# Substitutions in a minibinder against a KilA-N protein

The target is a bacterial KilA-N DNA-binding domain-containing protein.

Target sequence: MEDQSLLSEETISNKIYFIRGQKVMLDRDLALLYGVETRILKQAVKRNISRFPEDFMFELNKSEFENWKSQIVISNSEKMGLRHIPAAFTEHGVLMLSSILKSDKAIQTNIQIMRIFTKVRQMLLDTTEIKVNILQIQKKLENHDKNIELVFSYLDELTEKKEDENERVKIGYKK

Starting binder: DEEILEEQKYQISMTKSEIKILEYQKKNVKSKKLKKELKEAIDFLKKFLPKLISYFEKLNKLLSQ

This is the structural model for those sequences.
């Protein structure tokens, strides 16, 4: 039987957190998924630090770290082992990290992570299609209203010409 | 409205970046199975990318009127 637990969509999705309003994955979880030691991953990032601006990777602050620890379900023994503040990688950070780690495991993991993010993109596309259709309907209604206004303006001008003497002030009409 | 356009710009950029990285990995992988999986992922994203761009352009045009 093949062991698919590390590369399953469910396993990867459980390692995606929301920190600073962004989807991120933590260095220790990425290291596990890529099949490398966290130390090796950190060294690769350090050698390529210019490729990891703050919008690709950031270190949690103390408050964020404590909040994250309170949300995960692990044993007290495992919590005691969480003394180092992790680095968080955004979507772009994860993609950049996968480009500098070249193992078959890292590439396989990157494909699975990409599939999860692509589901979000498909949801965005579906939502956008609905929004576009609604706006197109609204624009057609606006154009219809403008055409009606033009007709009434023309009718008012014709009425004023017929009532030329002293009845009503003509409403402007232009052709 | 501006937020939706910015999110779509981001997703277009992400999809382009993903294609580049997957193509680079495909060049460097030795496994026939993994090379096939990379090709399939790349082909999917290349079909998906024009759809993202098309809806971005439609939405942008409608919001700018």

All structures here are computed, and each sequence change is judged from a prediction of the interface, not from a measurement.

## Along the binder's helices

How does the starting binder fare with D1N and F48L?

The pair is predicted to be neutral, so the start remains the running best. Binder position 1 only grazes target K131 either way. In helix 2, F48 lies against target R121, Q122 and L125, while the smaller leucine keeps only R121. Binder T15 gains a hydrogen bond to R121, which may offset that loss.

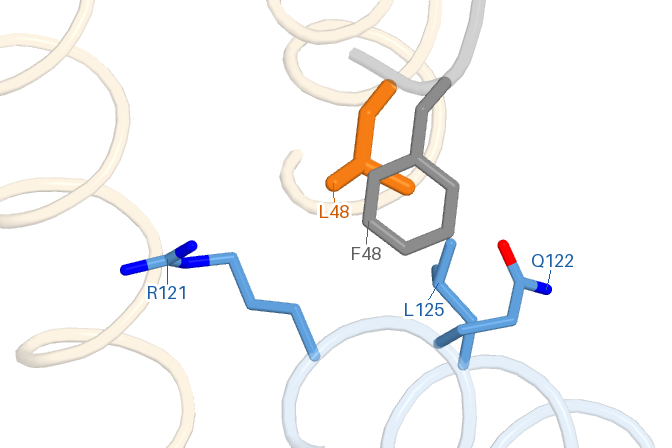
F48L beside target R121, Q122 and L125, with the old side chain gray, the new one orange and target residues blue. Only one of the repeated predictions is pictured each time, with dashes for its possible hydrogen bonds; only those that persist from model to model count as bonds in the text.

What do E18D and L63M do?

This mutant ranks worse and is dropped. Binder E18, in helix 1, touches target L95 and forms a salt bridge with R121, while binder L63 meets target L135. Aspartate keeps the charge but may be too short for the bridge. The mutant's placement is uncertain, so this remains an inference.

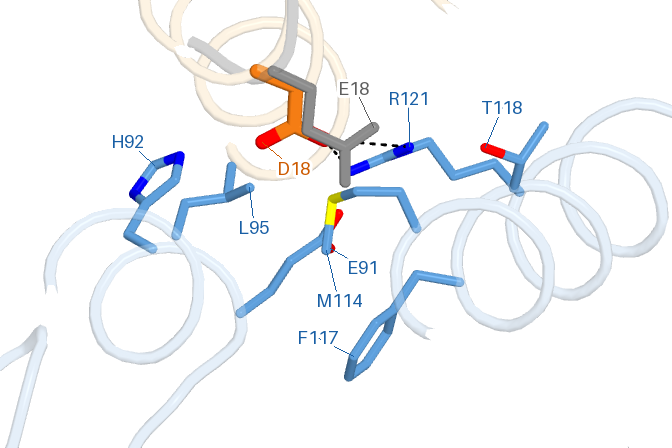
E18D among target residues including L95, M114 and R121.

What about S17W and L22Y in helix 1?

Together they are predicted to be beneficial and become the running best. Binder S17 hardly reaches target H92, but tryptophan rests against H92 and L95. Binder L22 only skims target N110 and M114, whereas tyrosine settles against I111. The rings plausibly cover nonpolar surface left unused before, though their contributions cannot be separated.

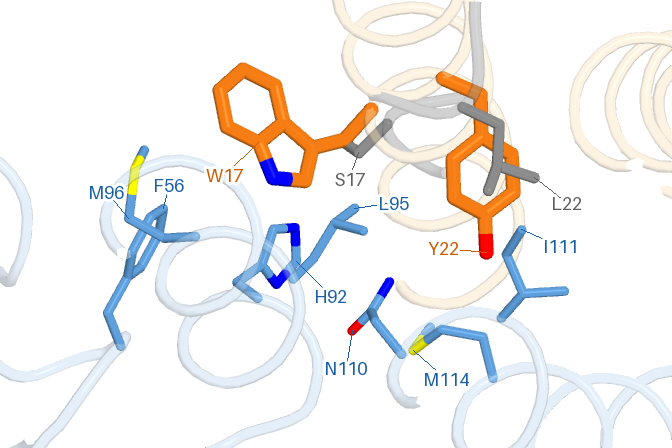
S17W and L22Y with target residues including H92, L95 and I111.

## Helix 1 and its neighbors

How do Q11I and M14K compare with the running best?

They rank far worse and are discarded. Binder Q11 hydrogen-bonds to target R121, which an isoleucine side chain cannot do. Binder M14 nestles against target E91, H92 and L95, where lysine would bring a positive charge into a partly nonpolar site. Either could matter, and no reliable binding mode emerges to distinguish them.

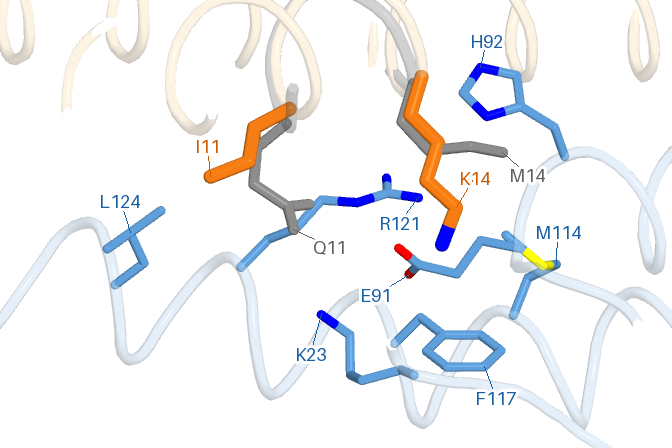
M14K and Q11I laid onto the earlier design's pose, near target E91, H92 and R121.

Where do M14H and L62I leave the design?

The pair is predicted to be deleterious and is not kept. Histidine is more polar than methionine and may suit the site beside target L95 less well. Binder L62 contacts target V132, L135 and Q136, and isoleucine's branching near the backbone could alter that fit. The new contacts cannot be modelled with confidence.

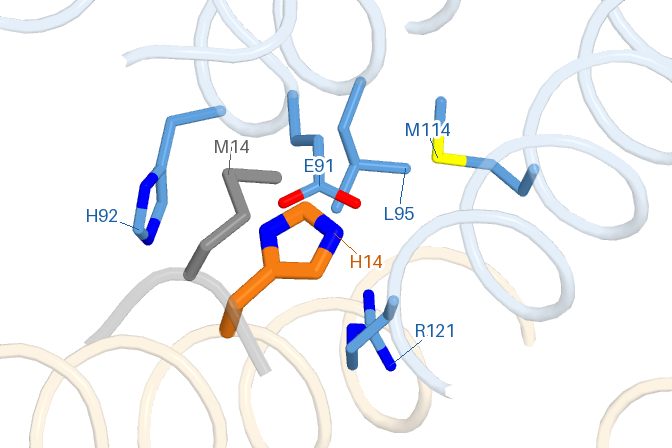
M14H with target E91, H92, L95, M114 and R121.

What happens with E18K and E37Y?

The mutant ranks far worse, with no dependable placement, and is rejected. Binder E37, in helix 2, only brushes target Q108 and I111, whereas E18 touches target L95 and M114 and pairs with R121. Lysine would turn that attraction into repulsion. Together with E18D, this suggests a need for both the charge and the reach of glutamate.

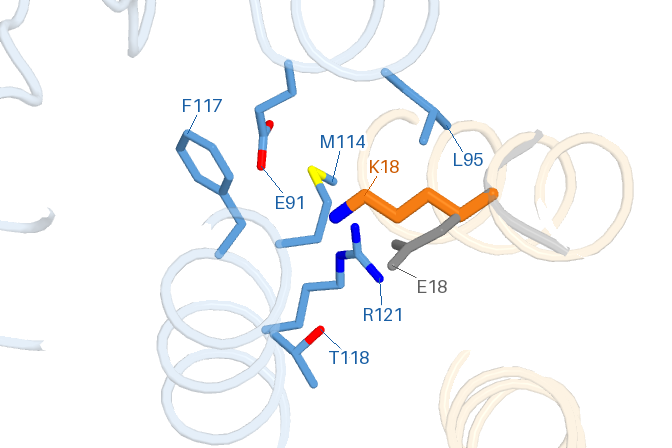
E18K laid onto the earlier design's pose, near target L95, M114 and R121.

How do M14F and S31D fare?

This pair ranks better and becomes the running best. Binder F14 keeps methionine's contacts with target E91, H92 and L95 and extends to M114 and R121, although binder Q11 and Q65 lose hydrogen bonds. A broad nonpolar ring seems to suit this site better than lysine or histidine. In the loop, D31 puts a negative charge near target D104, so the contacts offer no reason for it to help.

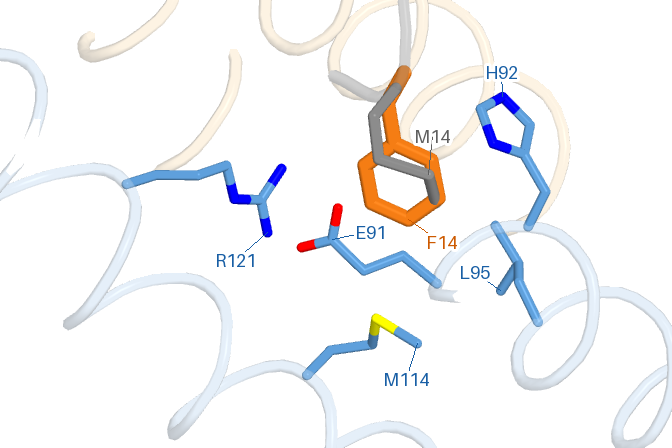
M14F with target E91, H92, L95, M114 and R121.

## Helix 2 and the opposing helix

What is the effect of Q8T and L38F?

The prediction is deleterious, and neither is kept. Binder Q8 hydrogen-bonds to target T128, while the shorter threonine makes no lasting contact. Binder F38 meets the same target residues as leucine, I107 and I111. Other contacts shift both ways, including the loss of binder D1's salt bridge to target K131, so the cause is unclear.

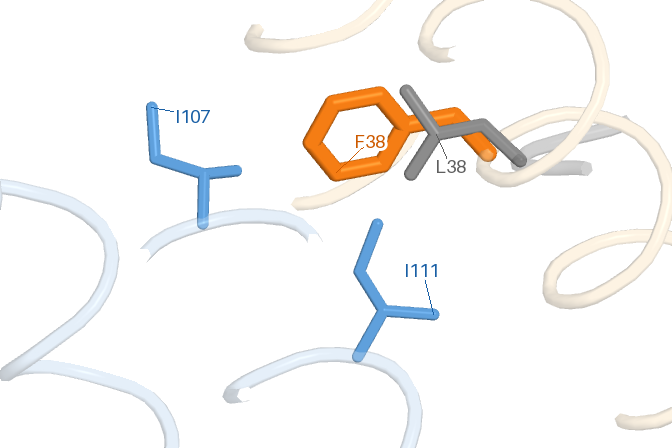
L38F with target I107 and I111.

What do L34T and Y55V bring to helix 2?

They are predicted to be beneficial, and both join the running best. Binder T34 gives up leucine's contact with target D104, stays against I107 and Q108, and adds a hydrogen bond to Q108. Binder V55 loses tyrosine's hydrogen bond to target E129 but touches T128 as well as L125 and E129. Smaller side chains may let the helix sit more comfortably.

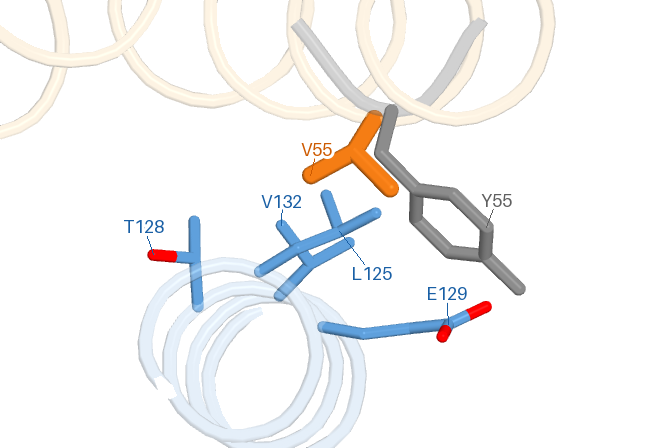
Y55V with target L125, T128, E129 and V132.

How does the design respond to Q11H and L59Y?

It ranks better, so both are carried forward. Binder H11 keeps glutamine's contact with target R121 and adds L124. Binder L59 touches only target V132, whereas tyrosine spreads across T128, K131, V132 and L135. Either ring could explain the gain, which comes even though binder Q8 loses its hydrogen bond to target T128.

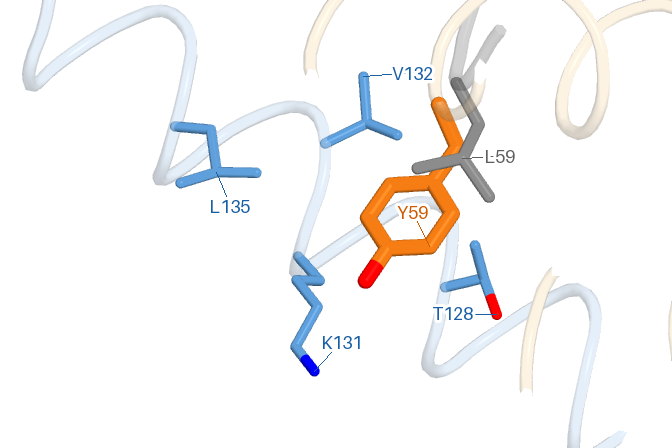
L59Y with target T128, K131, V132 and L135.

What follows from W17L and Q65H?

The mutant ranks far worse and is set aside. Binder W17 spans target F56, H92, L95 and M96, but leucine retains only L95. At the C-terminus, histidine loses Q65's hydrogen bond to target K139. That bond also vanished in the improved M14F and S31D mutant, making the missing tryptophan the likelier cause.

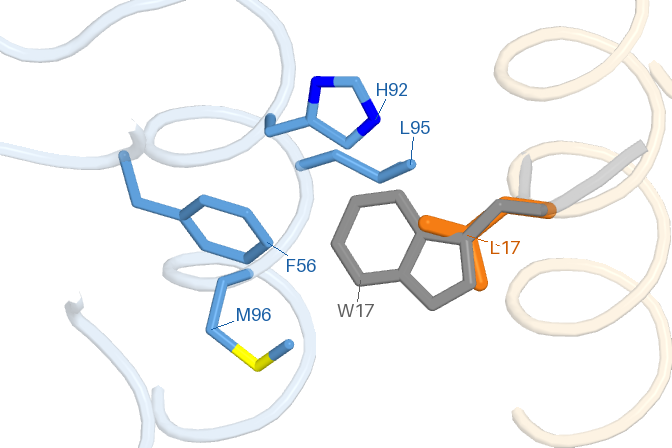
W17L with target F56, H92, L95 and M96.

## Around target Q108 and L125

How do E37D and A41G fare in helix 2?

They are predicted to be deleterious and are dropped. Binder E37 now rests against target Q108, which the shorter aspartate scarcely reaches. Glycine removes A41's faint contact with target I111. Both new residues also favor helices less than the old ones, so a less stable helix may contribute.

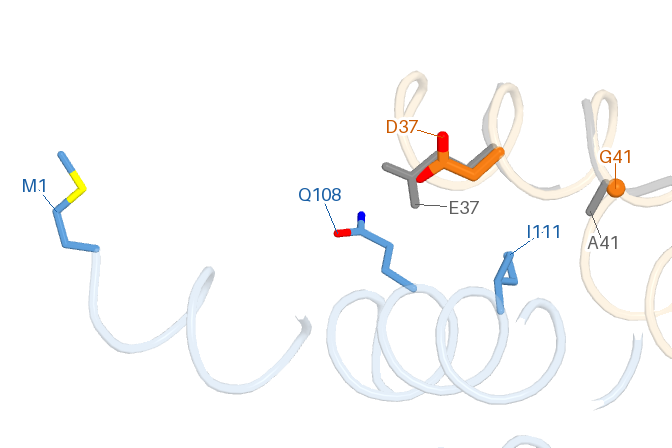
E37D and A41G with target M1, Q108 and I111.

And E37A with K51R?

This pair is predicted to be neutral, leaving the running best unchanged. Alanine loses E37's contact with target Q108, although binder K33 and T34 take it up. Where binder K51 only grazes target L125, arginine lies against it and forms salt bridges with D126 and E129. Either gains and losses cancel, or neither position matters much.

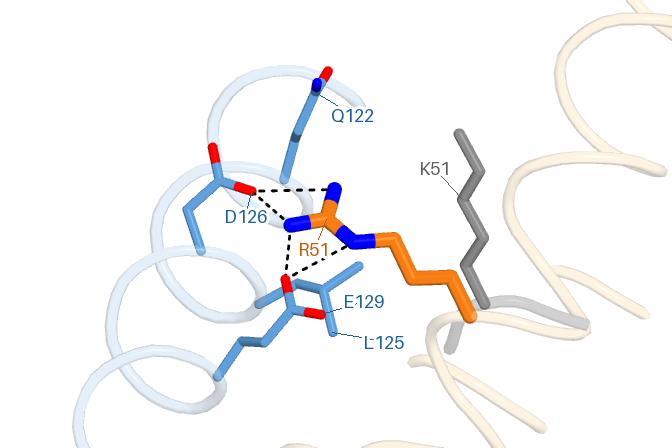
K51R with target Q122, L125, D126 and E129.

## Across both helices

What do I21T and K58L change?

The ranking stays about the same, and neither is adopted. Binder position 21 still touches target L95, and position 58 still touches target V132. Both sites seem tolerant of a shift in polarity, perhaps because threonine's methyl group and lysine's carbon chain each offer enough nonpolar surface.

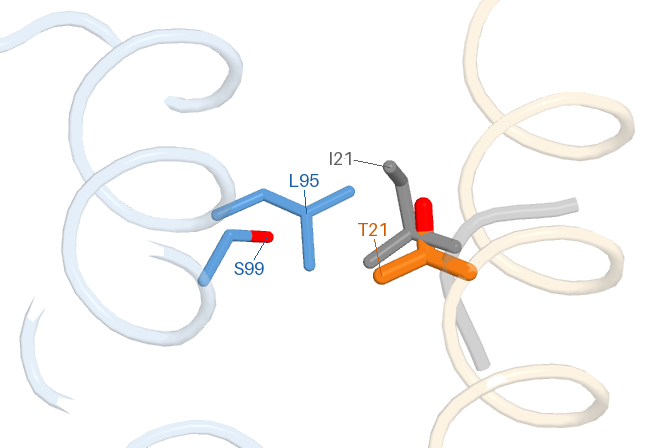
I21T with target L95 and S99.

What is the outcome of T15Q and L38W?

The mutant ranks far worse and is rejected. Binder T15 hydrogen-bonds to target R121, and the longer glutamine may not reproduce that geometry. Binder L38 fits against target I107 and I111, where tryptophan may be too bulky, consistent with the poorer L38F mutant. With the complex too uncertain to inspect, both explanations are tentative.

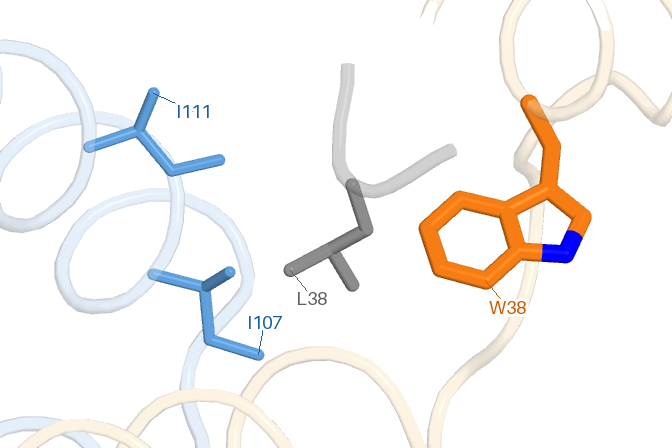
L38W laid onto the earlier design's pose, beside target I107 and I111.

How do Y10R and Y59L compare?

They are predicted to be neutral, so both tyrosines stay. Binder Y10 hydrogen-bonds to target E91 and H92, while arginine finds no stable partner. Leucine at 59 keeps target T128 and V132 but loses K131 and L135. Binder Q8 regains its hydrogen bond to target T128, perhaps compensating. Neither tyrosine appears essential, which cautions against crediting Y59 alone for the earlier gain.

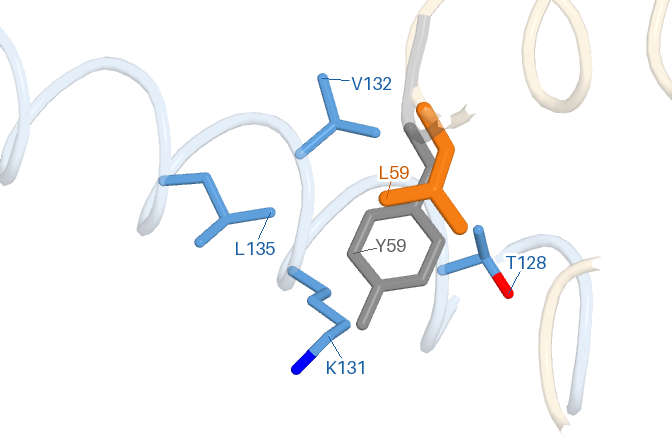
Y59L with target T128, K131, V132 and L135.

What comes of Q25M and T34N?

This mutant ranks far worse and is not kept. Binder Q25 hydrogen-bonds to target S98 and S99 and touches I107, whereas methionine merely rests against S98. At binder position 34, asparagine trades threonine's hydrogen bond to target Q108 for one to the D104 backbone. Binder Y22 also loses target I111, and L38 loses I107, suggesting that the polar anchors help seat their neighbors.

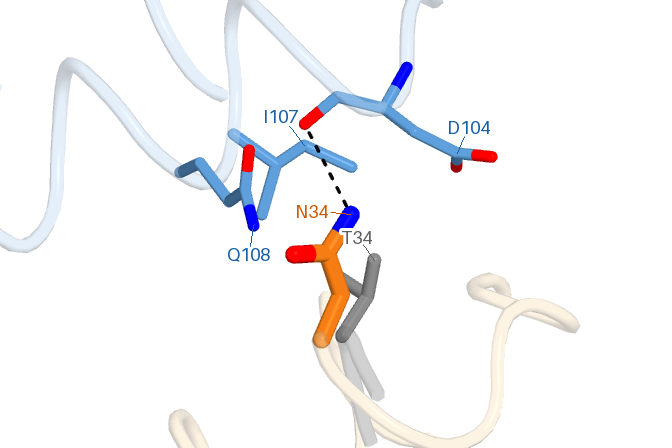
T34N with target D104, I107 and Q108.

## The whole interface

The best design overall carries Q11H, M14F, S17W, L22Y, S31D, L34T, Y55V and L59Y. It ranks far better than the start, and its interface is predicted with confidence.

Final binder: DEEILEEQKYHISFTKWEIKIYEYQKKNVKDKKTKKELKEAIDFLKKFLPKLISVFEKYNKLLSQ

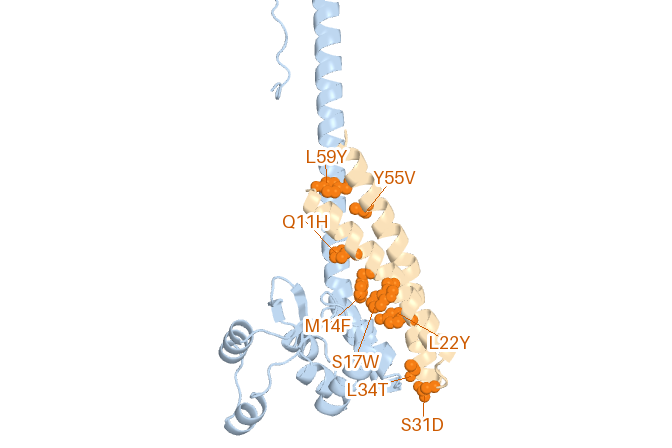
The final complex, with the target pale blue, the binder pale orange and side chains that differ from the start as orange spheres.

Substitutions came in pairs, so preferences at single positions are inferences. The predictions favor large aromatic side chains on binder helix 1: F14 against target H92, L95 and M114, W17 across F56, H92, L95 and M96, and Y22 beside I111. They also favor well-placed polar groups, with binder E18 and T15 engaging target R121, Q25 bonding to S98 and S99, and T34 bonding to Q108.

On helix 2, modest nonpolar side chains appear sufficient: binder L38 against target I107 and I111, V55 against L125, and L62 against V132 and L135. Binder positions 10, 21, 48, 51, 58 and 59 seem more forgiving.

The predictions argue against lysine or histidine at binder position 14, a smaller residue at 17, a shortened or reversed charge at 18, loss of the polar group at 25, aromatic bulk at 38 and glycine at 41.